Sequence edits to a nanobody directed at thiamine biosynthesis protein ThiS

The target was the thiamine biosynthesis protein ThiS: MLQNRVVSGQRGNMPKTIMIRLNGEEYSTGAATLAGLISELGLEQRMIAIERNLEVVPKSQYASTPLITGDRIELVHMIGGG

The starting nanobody, numbered sequentially along its chain, was: QVQLVESGGGLVQSGDSLRLSCTASGRDFVPNKMGWYRQAPGKRRELVADISLVGSTNYADSVKGRFTISRDNTKDTVYLQMNSLKPEDTAVYYCNAELLGETPDYWGKGTQVTVSS

Folding the sequences together gives this model.
Amino acid sequence: MLQNRVVSGQRGNMPKTIMIRLNGEEYSTGAATLAGLISELGLEQRMIAIERNLEVVPKSQYASTPLITGDRIELVHMIGGG
Amino acid sequence: QVQLVESGGGLVQSGDSLRLSCTASGRDFVPNKMGWYRQAPGKRRELVADISLVGSTNYADSVKGRFTISRDNTKDTVYLQMNSLKPEDTAVYYCNAELLGETPDYWGKGTQVTVSS
Repeated sequence: MLQNRVVSGQRGNMPKTIMIRLNGEEYSTGAATLAGLISELGLEQRMIAIERNLEVVPKSQYASTPLITGDRIELVHMIGGG
Repeated sequence: QVQLVESGGGLVQSGDSLRLSCTASGRDFVPNKMGWYRQAPGKRRELVADISLVGSTNYADSVKGRFTISRDNTKDTVYLQMNSLKPEDTAVYYCNAELLGETPDYWGKGTQVTVSS
């Protein structure tokens, strides 16, 4: 929440949420990692792939991949076997 | 593939509220945008409200301030809370879902909402 018009804050702010781009939309998230983001969105059980800043992130790395303000996250449907 | 099932329609009086629900079911899908359209007799189907995967909402001018759309991704369900209903809201309401990586959209069979004066 930006109450004081601080556009890029490194000073005086307690971290609560960050702003990312998610499938082309700005999205404020309290999640610290990709795993947290997927849980927040309710998509843990879905067949998805994630691109972070144009790189595919394997599911085994979701919990160890931090989210940073300004990250570009793309959720895509993984095509199953029919 | 994917089926959309609406519920919550009915006959009410002007000023009343109704809540519509629509649940998507099927295998191996990821809902993207979900929403509600309505069609009154003799009129074209029109958008009422939609909501993106991340929660961004869009409303027709005629319902702003009275209707609220929301969704629960864990249940693949979209809701339309309709307050301060008017006779001109009378229509069949259709659920619509756009899925990630797929075109065309899916449509429900519709649920009737009738608002008496």

All structures and effects on binding reported here came from computation rather than experiment.

The first design, F29L in CDR1, left computed binding about the same as that of the starting nanobody, which remained the reference. Leu29 kept the backbone hydrogen bond from Phe29 to target Arg46 and added contacts with target His77 and Ile79. Binder Val30 and Leu100 also formed backbone hydrogen bonds to His77, but these additions brought no net benefit.

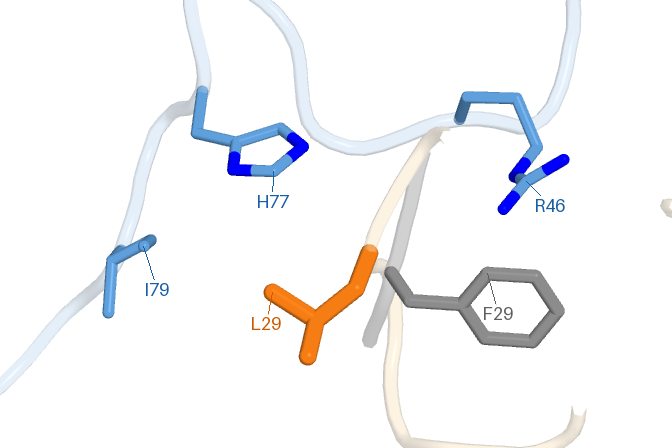
F29L is shown with target Arg46, His77 and Ile79, with the old side chain in gray, the new one in orange and target residues in blue. Only one of the repeated predictions is pictured each time, with dashes for its possible hydrogen bonds; the description keeps to bonds found in a majority of the models.

V54Y, in CDR2, gave a poorer predicted binder. Val54 had rested against target Leu22, Glu25 and Tyr27, whereas the variant could not be placed reliably on the target. The aromatic ring may have been too large for that space.

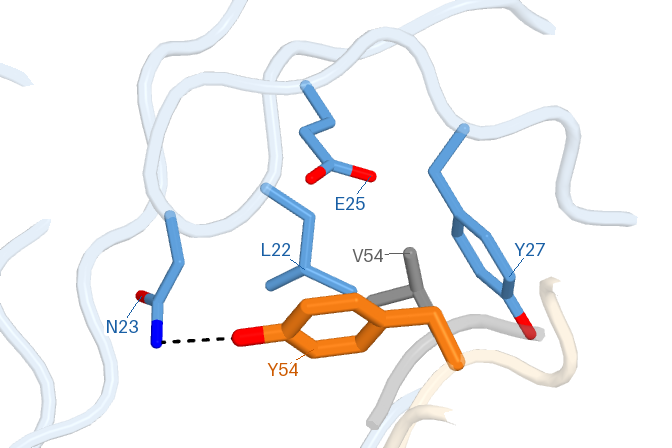
V54Y is shown with target Leu22, Asn23, Glu25 and Tyr27.

With L53R, also in CDR2, computed binding went down sharply. Leu53 had made a hydrophobic contact with target Leu43, and no dependable binding mode emerged with arginine. A long, charged side chain was probably ill suited to this nonpolar surface.

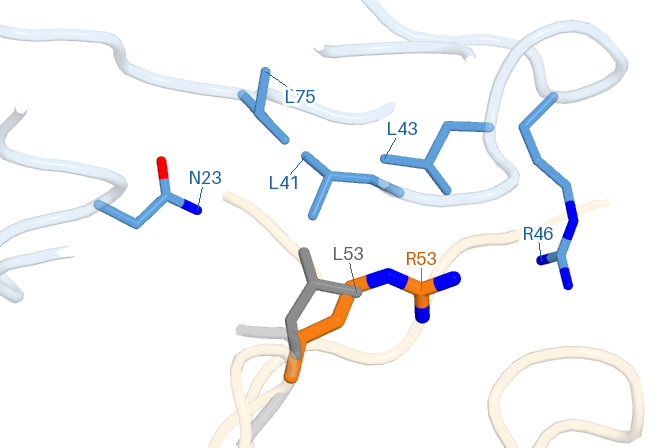
L53R is shown with target Asn23, Leu41, Leu43, Arg46 and Leu75.

F29V made essentially no difference to predicted binding and was not adopted. Val29 preserved the backbone bond to target Arg46 and touched target His77, while binder Val30 lost its His77 contact and binder Asp28 gained a salt bridge to Arg46. In this background, the aromatic ring at position 29 appeared dispensable.

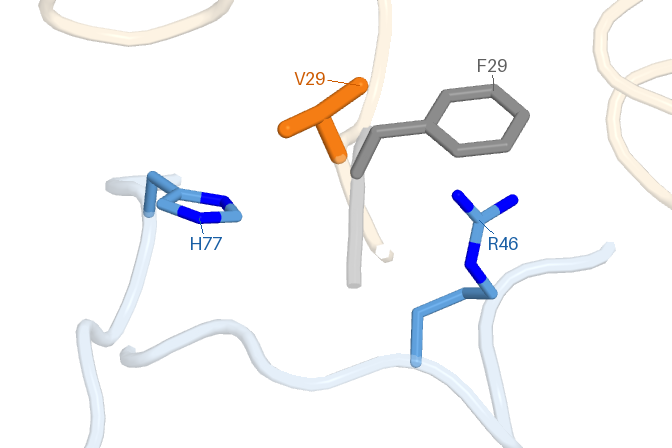
F29V is shown with target Arg46 and His77.

The CDR1 edit V30N was computed to be unfavorable. Val30 had lain against target His77, and the position of the asparagine variant on the target was uncertain. A polar amide presumably substituted poorly for the compact, nonpolar valine.

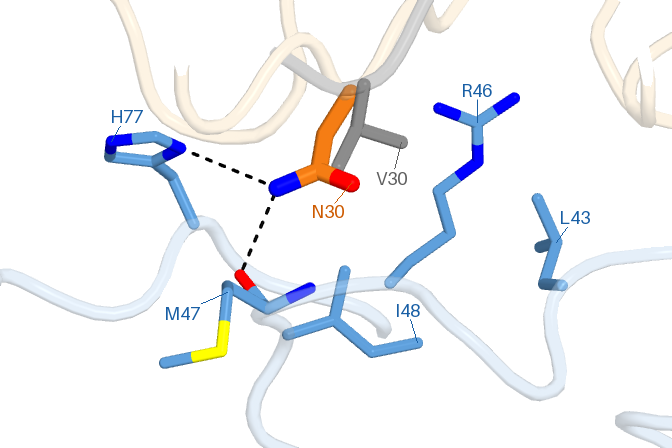
V30N is shown with target Leu43, Arg46, Met47, Ile48 and His77.

The V54L/L100F design was predicted to bind more weakly. It enlarged both Val54, which had contacted target Leu22, Glu25 and Tyr27, and Leu100 in CDR3, which had contacted target Leu75. No reliable complex was obtained. Crowding was a plausible cause, but it could not be assigned to either edit.

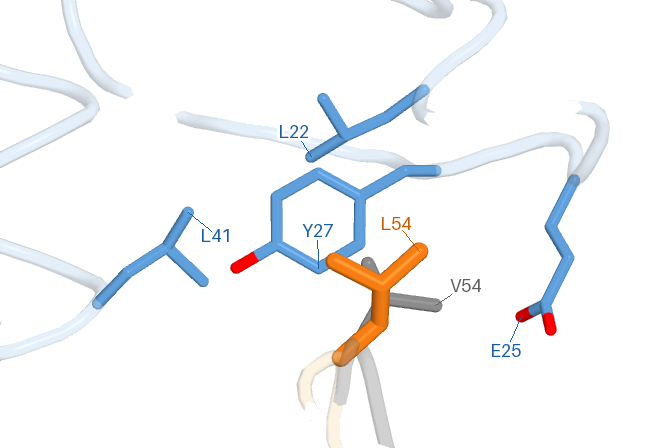
The V54L edit is shown with target Leu22, Glu25, Tyr27 and Leu41.

L53A/V54A produced a much poorer predicted binder. Alanines replaced the CDR2 side chains that had covered target Leu43, Leu22, Glu25 and Tyr27, and the model found no convincing orientation. Loss of hydrophobic surface was the likely reason, although the two contributions were not separated.

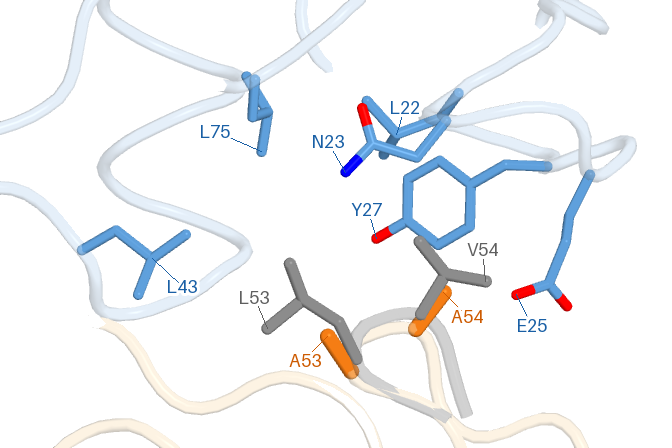
L53A/V54A, laid onto the pose of the reference, is shown with target Leu22, Asn23, Glu25, Tyr27, Leu43 and Leu75.

With D28E in CDR1, computed binding went up, and this design became the reference. Asp28 had hydrogen-bonded to target His77 through both backbone and side chain. Glu28 lost the backbone bond, kept a side-chain bond and lay against target Met47 and His77, while binder framework residue Asn73 gained contact with target Leu43. The extra methylene may have improved packing in this background while preserving the carboxylate.

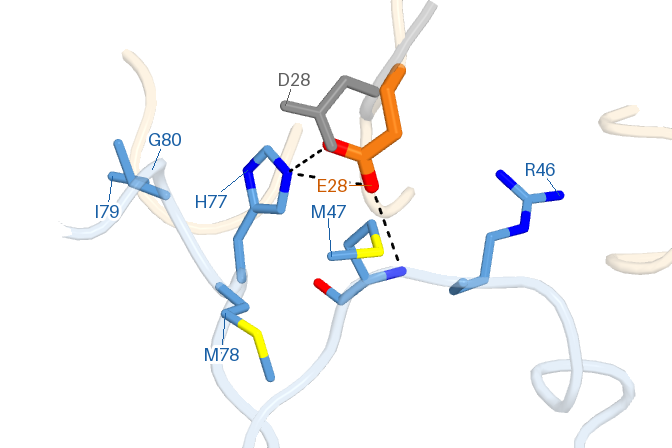
D28E is shown with target Arg46, Met47, His77, Met78, Ile79 and Gly80.

F29L, repeated on the Glu28 reference, was computed to be unfavorable. The backbone bond to target Arg46 persisted, but binder Glu28 lost its interactions with target Met47 and His77. New contacts from binder Val30 to Arg46 and from binder Leu100 to His77 apparently did not compensate. The effect of this previously neutral edit thus seemed to depend on its neighbor.

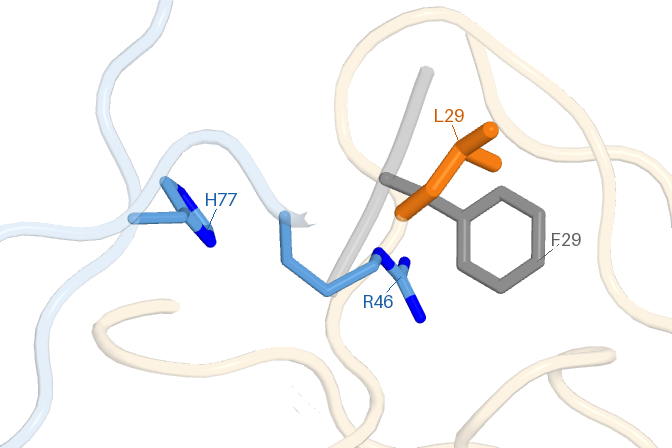
F29L in the Glu28 background is shown with target Arg46 and His77.

V30L was also predicted to bind more weakly. Val30 in the reference touched target Ile48 and His77, whereas Leu30 touched only His77, and binder Glu28 lost its hydrogen bond and packing with that histidine. Taken with V30N, this suggested that the site preferred a side chain both small and nonpolar.

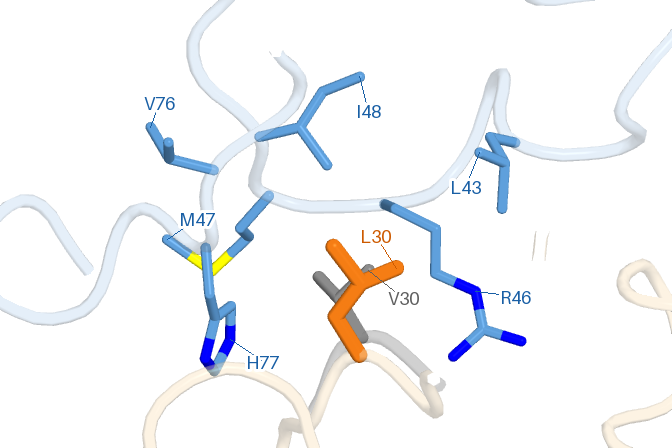
V30L is shown with target Leu43, Arg46, Met47, Ile48, Val76 and His77.

L100E lowered computed binding severely. Leu100 had only grazed target Asn23, Leu75, Val76 and His77, yet the glutamate variant had no well-defined placement. The cost of bringing a carboxylate against a largely nonpolar strand may have mattered more than the light contacts that were removed.

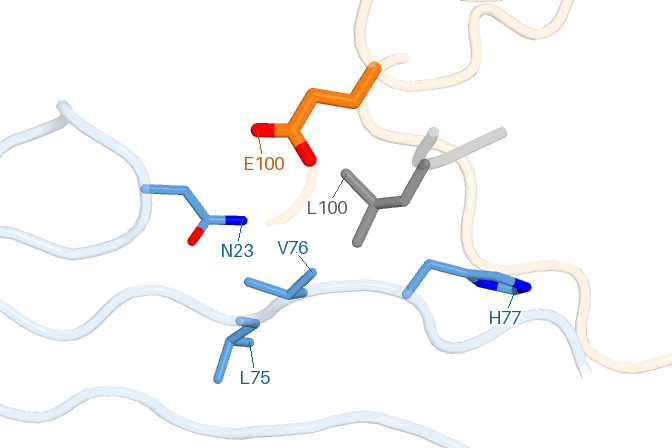
L100E is shown with target Asn23, Leu75, Val76 and His77.

N32M, in CDR1, gave a better predicted binder and was carried forward as the reference. Asn32 had made no persistent contact, whereas Met32 reached target Asn23, probably because of its longer, flexible side chain. Binder Leu53 gained contact with target Leu41, and binder Val30 exchanged target Ile48 for Arg46. Binder Glu28 now held target His77 through a backbone hydrogen bond instead of its side chain.

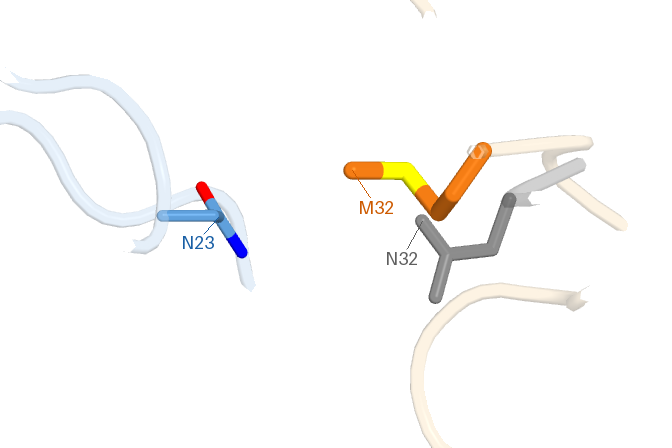
N32M is shown with target Asn23.

The E28D/E98K design was predicted to bind more tightly and became the reference. Asp28 kept the Met47 contact and the backbone bond to His77 that Glu28 had made on the target, and binder Leu53 regained contact with target Leu43. Neither Glu98 nor Lys98, in CDR3, engaged the target consistently. The contacts did little to explain the gain, and neither edit could be credited alone.

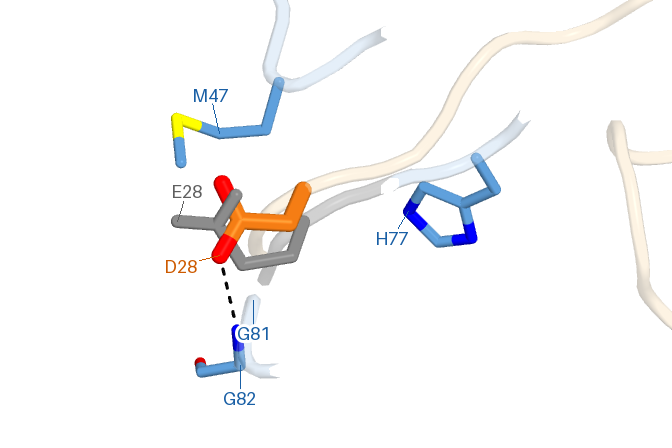
The E28D edit is shown with target Met47, His77, Gly81 and Gly82.

L53F was computed to be strongly unfavorable. Phe53 reached target Leu22, Leu41 and Leu75 but gave up the Leu43 contact of Leu53, and binder Asn73 no longer packed against Leu41. Broader hydrophobic contact was therefore not sufficient, and the ring may have disturbed the fit of the surrounding residues.

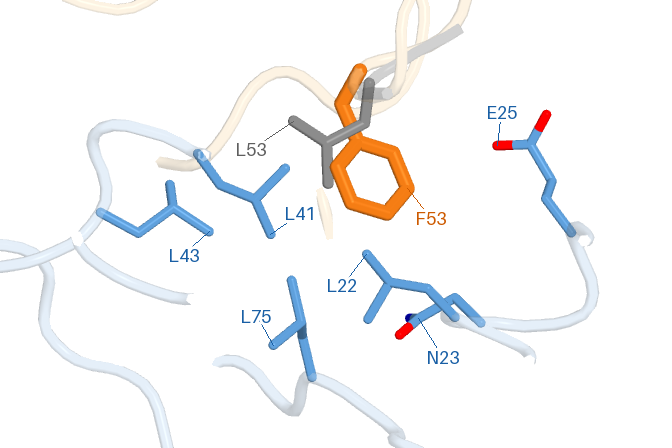
L53F is shown with target Leu22, Asn23, Glu25, Leu41, Leu43 and Leu75.

Computed binding fell steeply with S52D in CDR2. Ser52 had hydrogen-bonded to target Glu25, whereas Asp52 made no lasting contact, and binder Val54 also lost its contact with Glu25. Replacing a hydroxyl donor with a carboxylate probably turned an attraction into a repulsion between like charges.

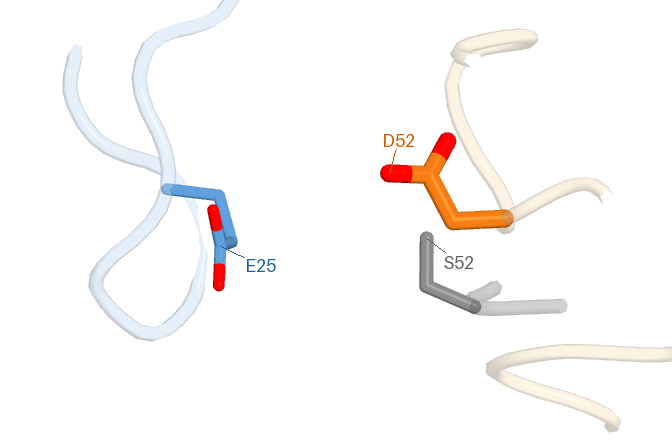
S52D is shown with target Glu25.

M32S yielded a far poorer predicted binder. Ser32 did not reach target Asn23 as Met32 had, and binder Asn73 lost its packing against target Leu41. Binder Phe29, Val54 and Thr74 gained contacts with target His77, Leu22 and Gly42, respectively, without offsetting the loss. Like the original asparagine, serine seemed too short and polar for this position.

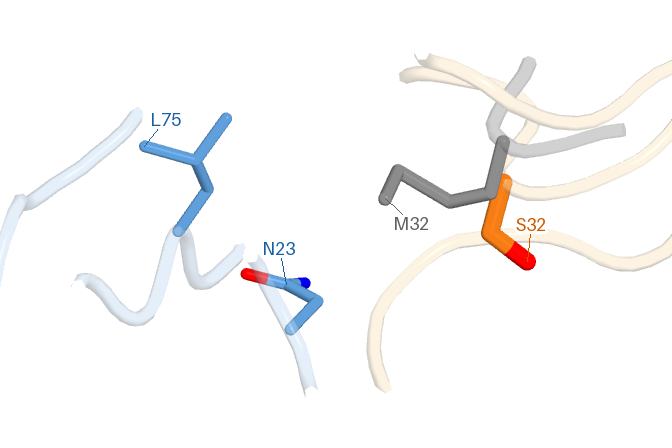
M32S is shown with target Asn23 and Leu75.

The L53E design was predicted to bind much more weakly. Glutamate replaced the leucine that had rested on target Leu43, and no trustworthy arrangement of the complex was found. Because both charges and an aromatic ring had fared badly here, the site appeared to require the shape of leucine as well as its hydrophobicity.

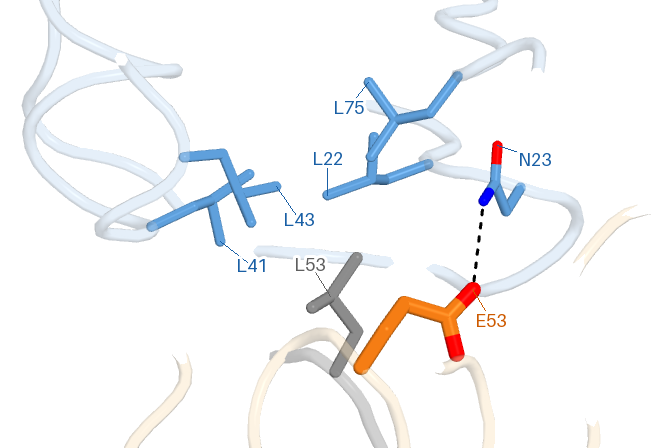
L53E is shown with target Leu22, Asn23, Leu41, Leu43 and Leu75.

S56N/L100M was computed to be highly unfavorable. In CDR2, Asn56 kept the hydrogen bond of Ser56 to target Glu25, and Met100 lay against target Leu75, Val76 and His77, as Leu100 had. Elsewhere, binder Val30 and Val54 gained contacts with target His77 and Leu22, but binder Leu53 lost target Leu43 and binder Asn73 lost its backbone bond to target Arg46. These indirect losses may have caused the decline, which could not be traced to one edit.

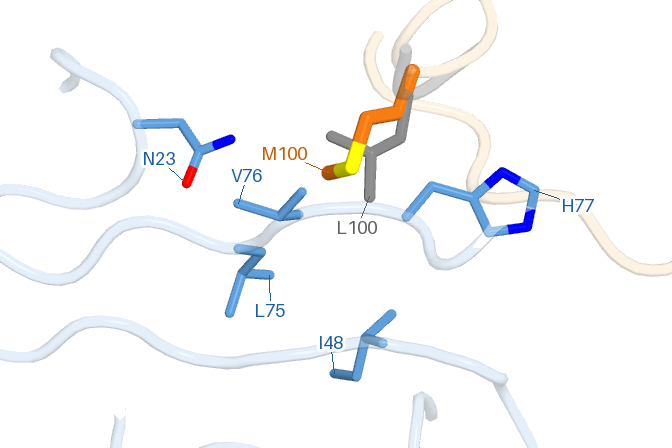
The L100M edit is shown with target Asn23, Ile48, Leu75, Val76 and His77.

With D28I, computed binding went down markedly. Ile28 retained neither the contact with target Met47 nor the backbone bond to target His77, and binder Asn73 lost its packing against target Leu41. Since aspartate and glutamate had both served here, a branched hydrophobic residue may have been unable to hold this part of the loop against the target.

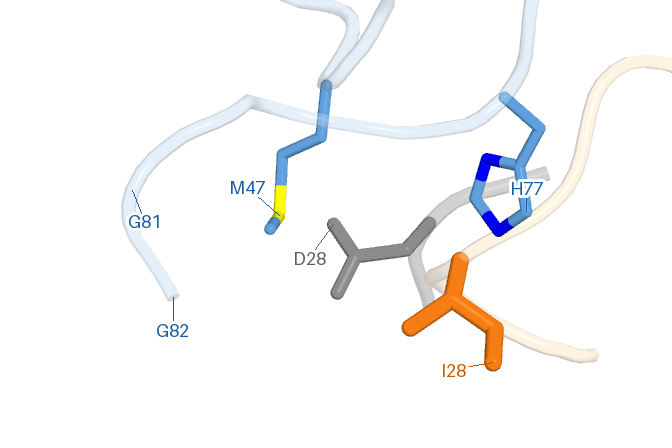
D28I is shown with target Met47, His77, Gly81 and Gly82.

The best design overall was the reference established by E28D/E98K. It was a far better predicted binder than the starting nanobody, and its interface was modelled with confidence. Because position 28 had returned to aspartate, it differed from the start only by N32M/E98K.

Its sequence was: QVQLVESGGGLVQSGDSLRLSCTASGRDFVPMKMGWYRQAPGKRRELVADISLVGSTNYADSVKGRFTISRDNTKDTVYLQMNSLKPEDTAVYYCNAKLLGETPDYWGKGTQVTVSS

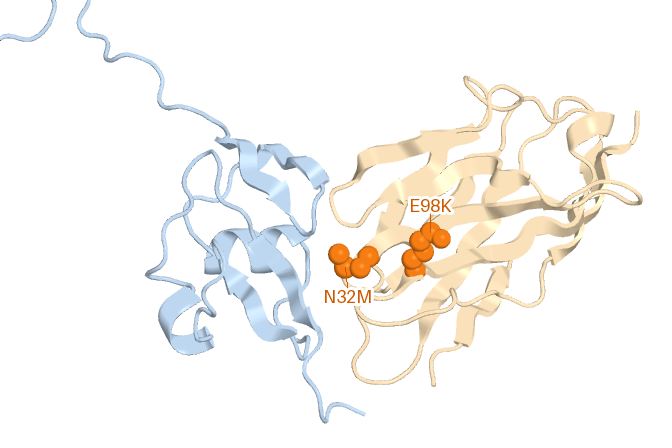
The final complex is shown with the target in pale blue, the binder in pale orange and the side chains that differ from the start as orange spheres.

Overall, the predictions favored moderately sized aliphatic side chains at the nonpolar contacts: binder Leu53 on target Leu43, Val54 on target Glu25 and Tyr27, Val30 on target Arg46, and Leu100 along target Leu75, Val76 and His77. They also favored a long, nonpolar methionine at binder position 32 to reach target Asn23. Among the polar positions, they favored neutral hydrogen-bond donors, binder Ser52 and Ser56, facing target Glu25, and an acidic residue at binder position 28 beside target Met47 and His77.

The interface further rested on hydrogen bonds from the backbone of binder Phe29 to target Arg46 and from binder Asn73 to target Leu41 and Arg46, and on a salt bridge from binder framework residue Asp76 to Arg46, although Asn73 and Asp76 were never varied. Lys98 belonged to the best design, but its own contribution was not established. The predictions argued against charge at binder positions 53 and 100, an acid at 52, aromatic bulk at 53 or 54, a larger or polar residue at 30, a short polar residue at 32 and isoleucine at 28.